# Shaping a helical minibinder against phasin

A lone arginine stands in the middle of a strip of leucine, isoleucine and phenylalanine side chains on a long helix of our target, a phasin from Hyphomicrobiales. An 82-residue minibinder lays two helices along this strip. Every structure and outcome described here comes from computation, with no laboratory measurement.

Target sequence: MPKFEIPKVEVPEMVREFAENGVKQAKEGYDKMKAAAEQTTDLLENTYTAASKGATEFNMKALDALRANINASFDFTTAIFGTKTLAEAAEISTAHFRAQFEALSAQTKELSSLAQKIATETSEPIKAGASKSFKFSA

Starting binder: MSAPEALAEIKRRDEDLNRKFDELFRKYERYIRHLEAGAPPGDLARELADTLAYQGEVVNQALGEILSFLQRQVAQVRAELA

Structure prediction before any mutation:
């Protein structure tokens, strides 16, 4: 068997340096993965909170519109029961349906405006996260 | 049923439904406060599920009232055409 020997001091030193560099590279890789995971988690948390709040506010506004429409229907029914002539019933019906058309138009506008606000507020966490990523890579 | 009795029943149903809407809105307002305060996700999910179940009950009752109103109007029109 050939007796080619690397000096014992050099061999242990090379092994230690290789192991230390491997540990350093593993830590750097771990640190990079941890940073990426934290950025993703922050984005998901901010998007979830904004979306959950927005969906709830939109639902409450839609429910408020439903309540208003039902109350108007009860008021109309009560008014019809109070009429004594067909002419009175016709006047009350005409006024009711005109008011309901105006209410529907206003409700549609309010829900559309709220939907636009929610879309903006939900997209801000995504844009901020994307901007941070672009700035860091630049 | 007499007209006064019918009107009283309509008002009672309207008041009952409005009380349920008030409670539903209070439940959602509490949910939003807990969400903004950073409550644990499991607690938020349970609170939202409970609130959505209550909303289903309130909305079903509200739709039932609308259907009853529409059926009454159809019956009245039919009576006038006869």
């Amino acid at each position: 068997m050939p007796k080619f020997e690397i000096p014992k001091v050099e061999v242990p030193e090379m092994v230690r340096e290789f192991a230390e560099n491997g540990v350093k590279q593993a830590k750097e890789g771990y640190d990079k993965m941890k940073a990426a995971a934290e950025q993703t988690t922050d984005l998901l948390e901010n998007t979830y909170t904004a979306a959950s709040k927005g969906a709830t506010e939109f639902n409450m506004k839609a429910l408020d519109a439903l309540r208003a429409n039902i109350n108007a229907s009860f008021d109309f029914t009560t008014a019809i029961f109070g009429t004594k002539t067909l002419a009175e019933a016709a006047e009350i019906s005409t006024a009711h349906f005109r008011a309901q058309f105006e209410a529907l138009s206003a409700q549609t506008k309010e829900l559309s405006s709220l939907a636009q606000k929610i879309a903006t507020e939900t997209s801000e966490p995504i844009k901020a996260g994307a901007s941070k990523s672009f700035k860091f890579s630049a | 049923m007499s007209a006064p009795e019918a009107l009283a029943e309509i008002k009672r149903r309207d008041e009952d439904l409005n009380r349920k809407f008030d409670e539903l809105f209070r439940k959602y307002e509490r949910y939003i406060r807990h969400l903004e305060a950073g409550a644990p996700p499991g607690d938020l999910a349970r609170e939202l599920a409970d609130t959505l179940a209550y909303q289903g009950e309130v909305v079903n009752q509200a739709l039932g009232e609308i259907l009853s109103f529409l059926q009454r109007q159809v019956a009245q029109v039919r009576a006038e055409l006869a």

That arginine, target R67, forms a hydrogen bond with binder N18 and a salt bridge with binder D22. Target M60 and L63 lie to one side, and target I70, F74 and F81 to the other. Each mutant changes the running best, initially the starting binder, and residues belong to the binder unless assigned to the target.

## Around target M60 and L63

F25L+F69G leaves the modelled interaction about as strong as before, so the starting binder stays. Leucine keeps the contacts of F25 with target M60 and L63 but loses target D64, while glycine gives up the packing of F69 against target F76 and T77. Elsewhere, L35 gains target Y48. Neither ring seems indispensable.

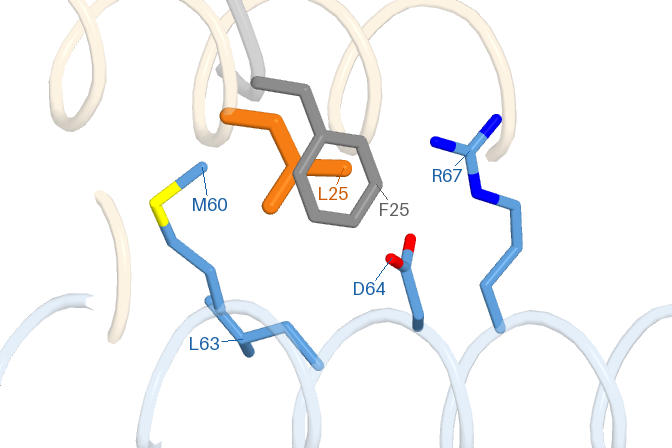
F25L beside target M60, L63, D64 and R67, with the old side chain gray, the new one orange and target residues blue. Each close-up shows one of several predicted models, with close polar atoms joined by dashes; the text goes by what most predictions agree on, which may be fewer bonds.

With A6E+Q55R, the modelled interaction gets weaker. Originally A6 rests on target F81, while Q55 hydrogen-bonds to target N59 and touches target L63. The mutant cannot be placed reliably. Charges beside hydrophobic residues may be unwelcome, but either change could be responsible.

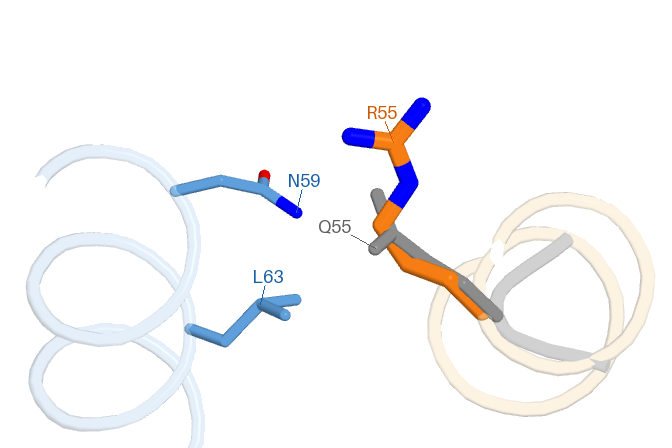
Q55R, overlaid on the earlier pose, with target N59 and L63.

L24H+Q55L comes out behind in the prediction, with no dependable binding geometry. Histidine puts a polar ring where L24 meets target L63, and leucine cannot make the hydrogen bond from Q55 to target N59. Both mutants that replace Q55 suffer, though neither isolates it.

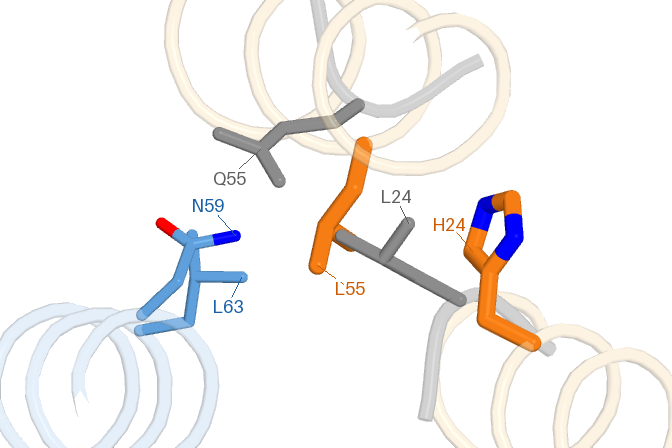
L24H+Q55L, overlaid on the earlier pose, near target N59 and L63.

Y28Q weakens the modelled interaction. The tyrosine spans target T56, M60 and L63 and hydrogen-bonds to target N59; with glutamine, the binder's placement becomes uncertain. The starting binder appears to depend on that broad contact.

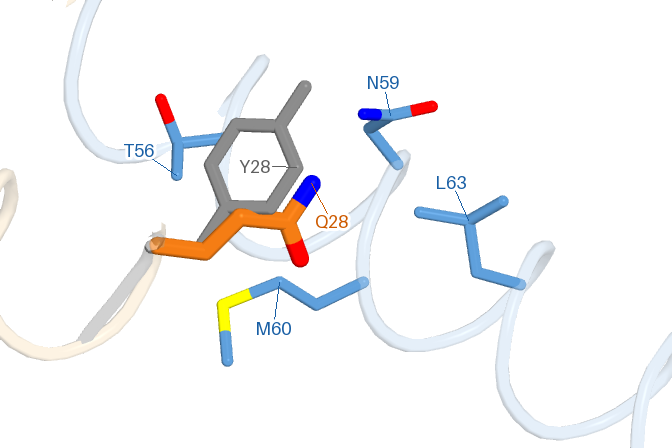
Y28Q, overlaid on the earlier pose, among target T56, N59, M60 and L63.

## The centre of the strip and its flanks

A62M falls behind in the prediction. Alanine sits against target I70, and the methionine mutant has no trustworthy pose. Crowding is one possibility, but there are no reliable new contacts to confirm it.

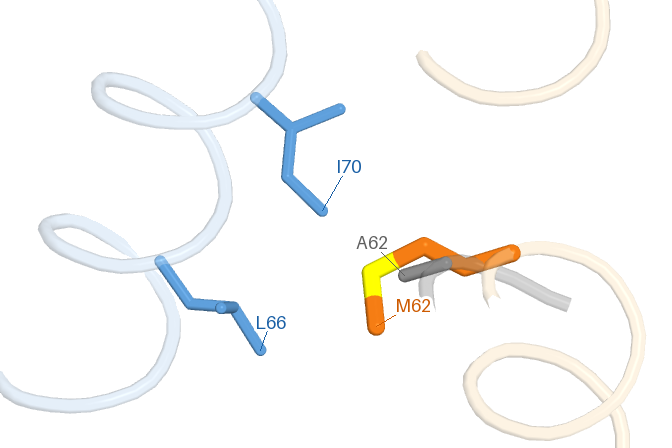
A62M beside target L66 and I70.

For N18Q+I32Y, the modelled interaction is weaker and the arrangement doubtful. N18 hydrogen-bonds to target R67 and N71, and I32 lies against target T56. The longer amide may spoil the hydrogen-bond geometry, or the tyrosine may be too bulky.

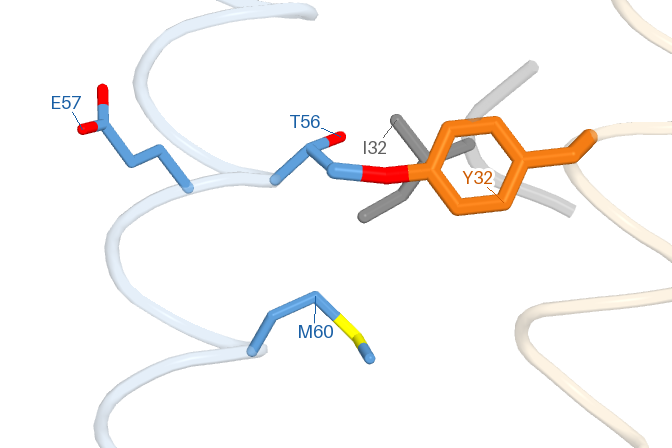
I32Y with target T56, E57 and M60.

R13K+N18E also trails the starting binder in the prediction. R13 only grazes target F74, so the loss of N18's hydrogen-bonding amide is the likelier cause, although the mutant yields no clear pose to check. Placing an acid near target R67 does not guarantee a useful salt bridge.

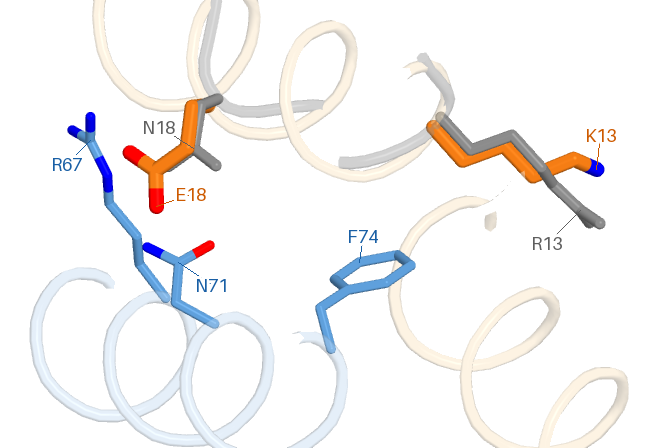
R13K+N18E, overlaid on the earlier pose, near target R67, N71 and F74.

## Target F74 and the wider helical face

D14R+Q76R makes the modelled interaction stronger and becomes the running best. D14 merely touches target F74; arginine keeps that contact and adds a hydrogen bond to target N71 and a salt bridge with target D75. Position 76 only brushes the target before and after, and Y31 loses its hydrogen bond to target S52. Turning a like charge into an opposite one near target D75 plausibly explains the gain, but the two changes are not separated.

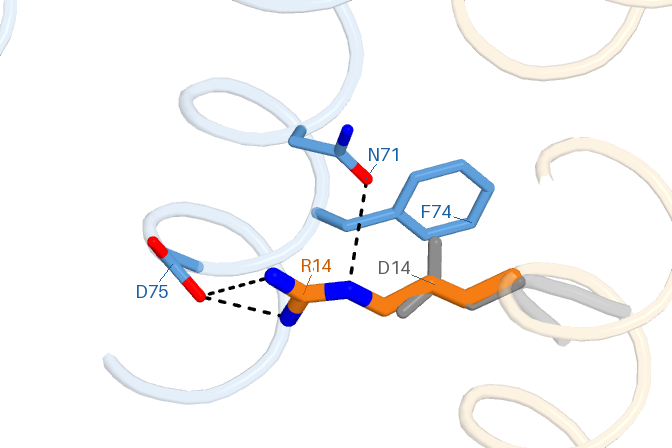
D14R with target N71, F74 and D75.

L52V makes no real difference to the prediction and is not kept. Neither side chain holds a lasting contact with the target.

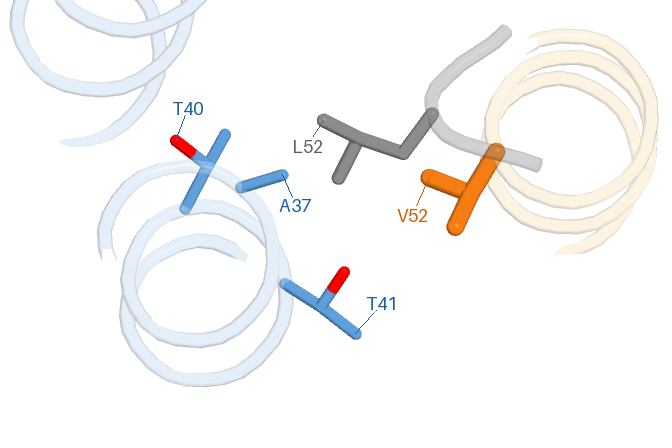
L52V with target A37, T40 and T41.

A39S+I66D comes out ahead in the prediction, and both changes carry forward. Loop residue 39, previously without a stable contact, gains a backbone hydrogen bond to target Y48, and position 66 moves from target I70 to target F74. The whole binder shifts: R13 settles against target F74, Y28 against target N59 and Y31 against target L44, while Q55 loses its contacts and F21 leaves target L66. Aspartate is an unlikely partner for a phenyl ring, so the benefit may come from the loop or the new pose.

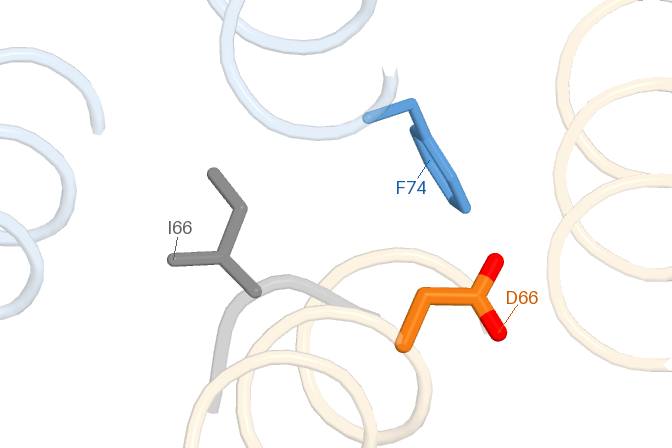
I66D beside target F74.

The modelled interaction gets weaker with I10M+R13P. I10 bridges target F74 and F81, whereas methionine reaches only the former, and proline loses the contact of R13 with target F74. The pose moves, restoring Q55's contacts but taking A3, A6 and L7 off target F81. Proline lacks a backbone NH and may distort the first helix, though methionine could contribute.

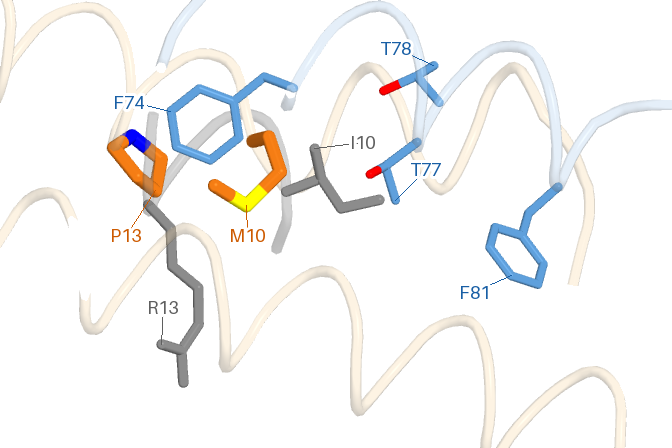
I10M+R13P near target F74, T77, T78 and F81.

## From target R67 toward T56

N18W+R46N comes out far behind in the prediction. Tryptophan lies against target R67, I70 and N71 but forfeits asparagine's hydrogen bonds. Position 46 stays marginal, skimming target E45 before and target Y48 after. Every mutant that replaces N18 has lost ground, suggesting that a short amide suits this spot, although each carries a second change.

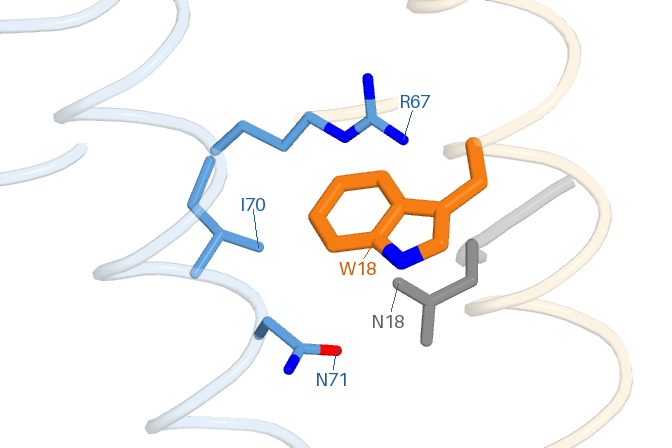
N18W against target R67, I70 and N71.

With I32V+N60E, the prediction is roughly level and the running best stands. Valine meets target T56 as isoleucine does, and position 60 keeps touching target Y30. A slightly smaller branched side chain seems sufficient at 32.

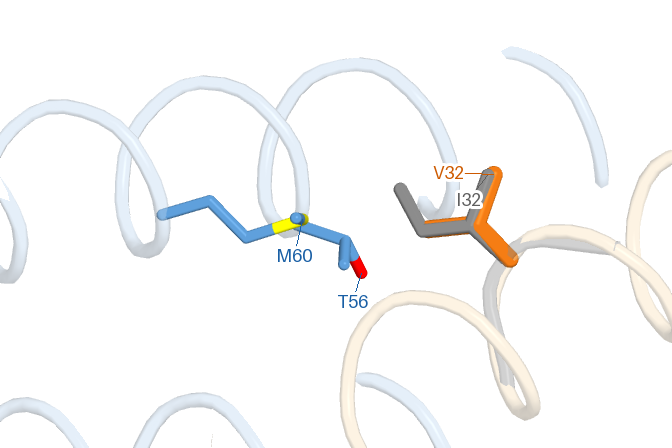
I32V beside target T56 and M60.

Y28Q, now made on the running best, strengthens the modelled interaction and is kept. Tyrosine covers target T56, N59, M60 and L63, while glutamine touches only target M60. However, Q55 recovers its hydrogen bond to target N59 and its packing against target L63, and F21 regains target L66, although Y31 and binder L63 lose some contacts. The change that hurts the starting binder thus helps here, perhaps because a smaller residue lets its neighbours settle in the shifted pose.

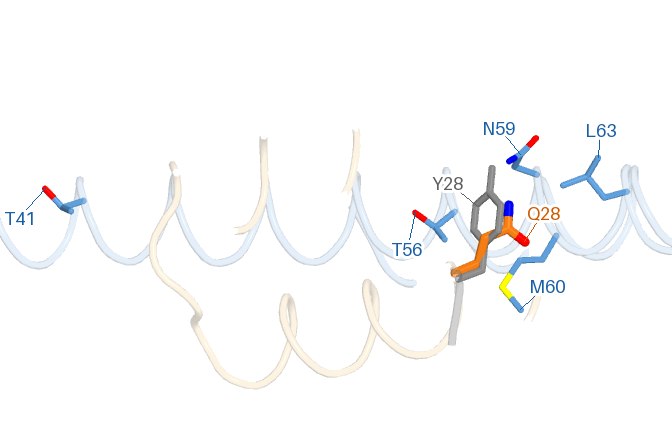
Y28Q with target T41, T56, N59, M60 and L63.

## Both sides of the central arginine

R14S+Q28Y scarcely alters the modelled interaction and is not adopted. Serine still touches target F74 but loses the salt bridge with target D75. Tyrosine regains target T56 and L63 and hydrogen-bonds to target N59, while E29 leaves target M60. The contacts do not readily explain why undoing two apparently useful features costs so little.

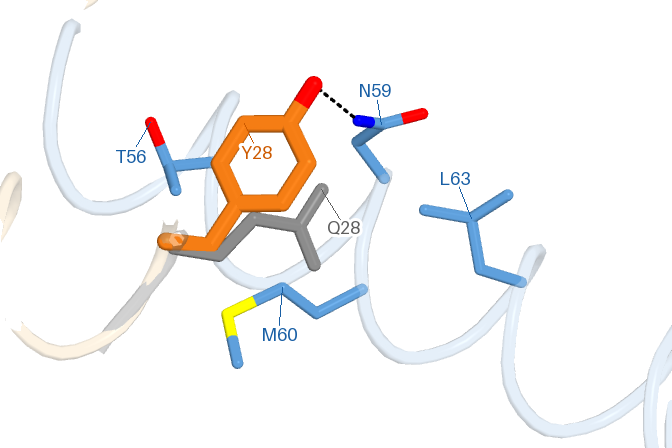
Q28Y among target T56, N59, M60 and L63.

R14K+A62I about ties in the prediction, leaving the running best in place. Lysine preserves the salt bridge with target D75 and leans on target N71 and F74. Isoleucine reaches target L66 and I70, where alanine only grazes the latter, but V59 loses target L66 and I10 trades target F74 for T77. Position 62 can therefore take a larger residue in this setting, so size alone is no general explanation for A62M.

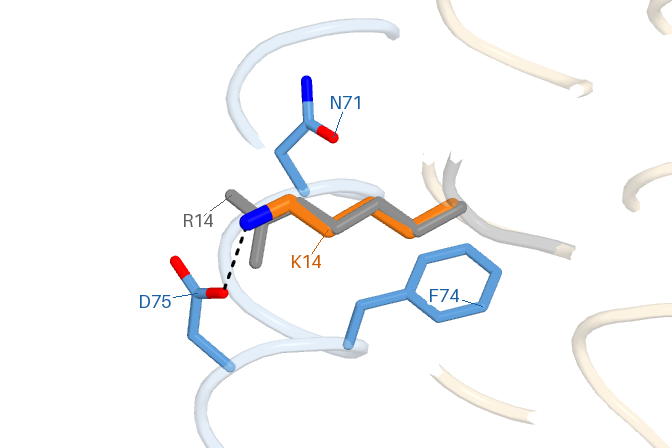
R14K with target N71, F74 and D75.

A75R leaves the modelled interaction essentially unchanged and is set aside. Neither alanine nor arginine engages the target consistently.

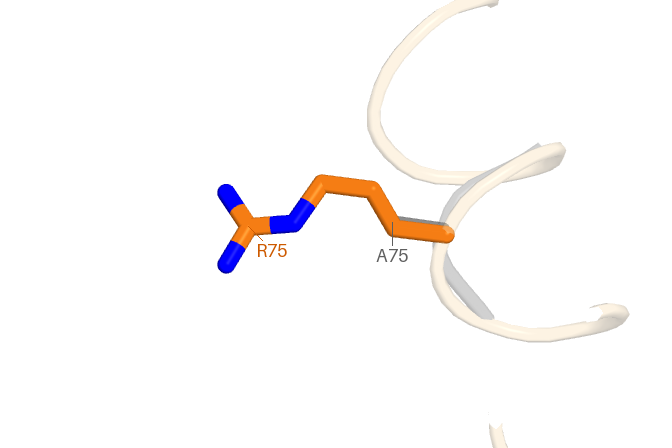
A75R, with no target residue near enough to draw.

## The interface as a whole

The overall best carries D14R+Y28Q+A39S+I66D+Q76R. It comes out far ahead of the starting binder in the prediction, with a confidently modelled interface.

Final binder: MSAPEALAEIKRRREDLNRKFDELFRKQERYIRHLEAGSPPGDLARELADTLAYQGEVVNQALGEDLSFLQRQVARVRAELA

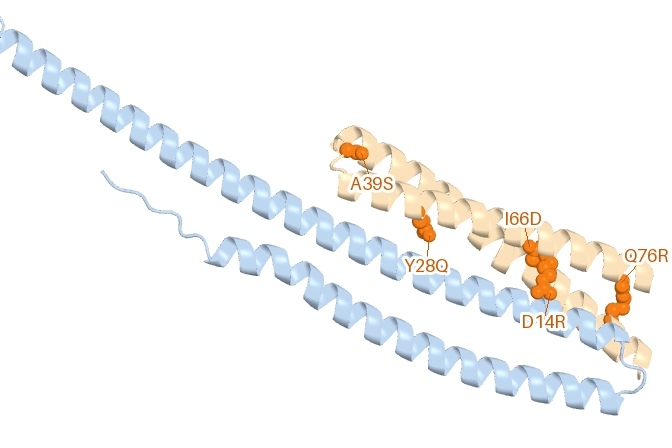
The final complex, with the target pale blue, the binder pale orange and side chains that differ from the start as orange spheres.

The predictions favor a long hydrophobic face with well-placed polar partners. On the first helix, A3, A6, L7 and I10 gather around target F81, while L17, F21, L24 and F25 cover the stretch from target I70 to M60. The second helix adds V59, L63, L67, L70, V74, V77 and L81, running from target L66 to L86.

Among the polar positions, the favored pattern is asparagine at 18 for target R67 and N71, arginine or lysine at 14 for target D75 (though serine is tolerated alongside Q28Y), and glutamine at 55 for target N59. The acids D22 and E36 pair with target R67 and K53, but are never varied. Position 28 depends on its surroundings, preferring tyrosine at the start and glutamine after the other changes.

The predictions argue against replacing N18 or Q55, placing a charge at 6 beside target F81, and putting proline into the first helix, although each of these warnings rests on mutants with paired changes.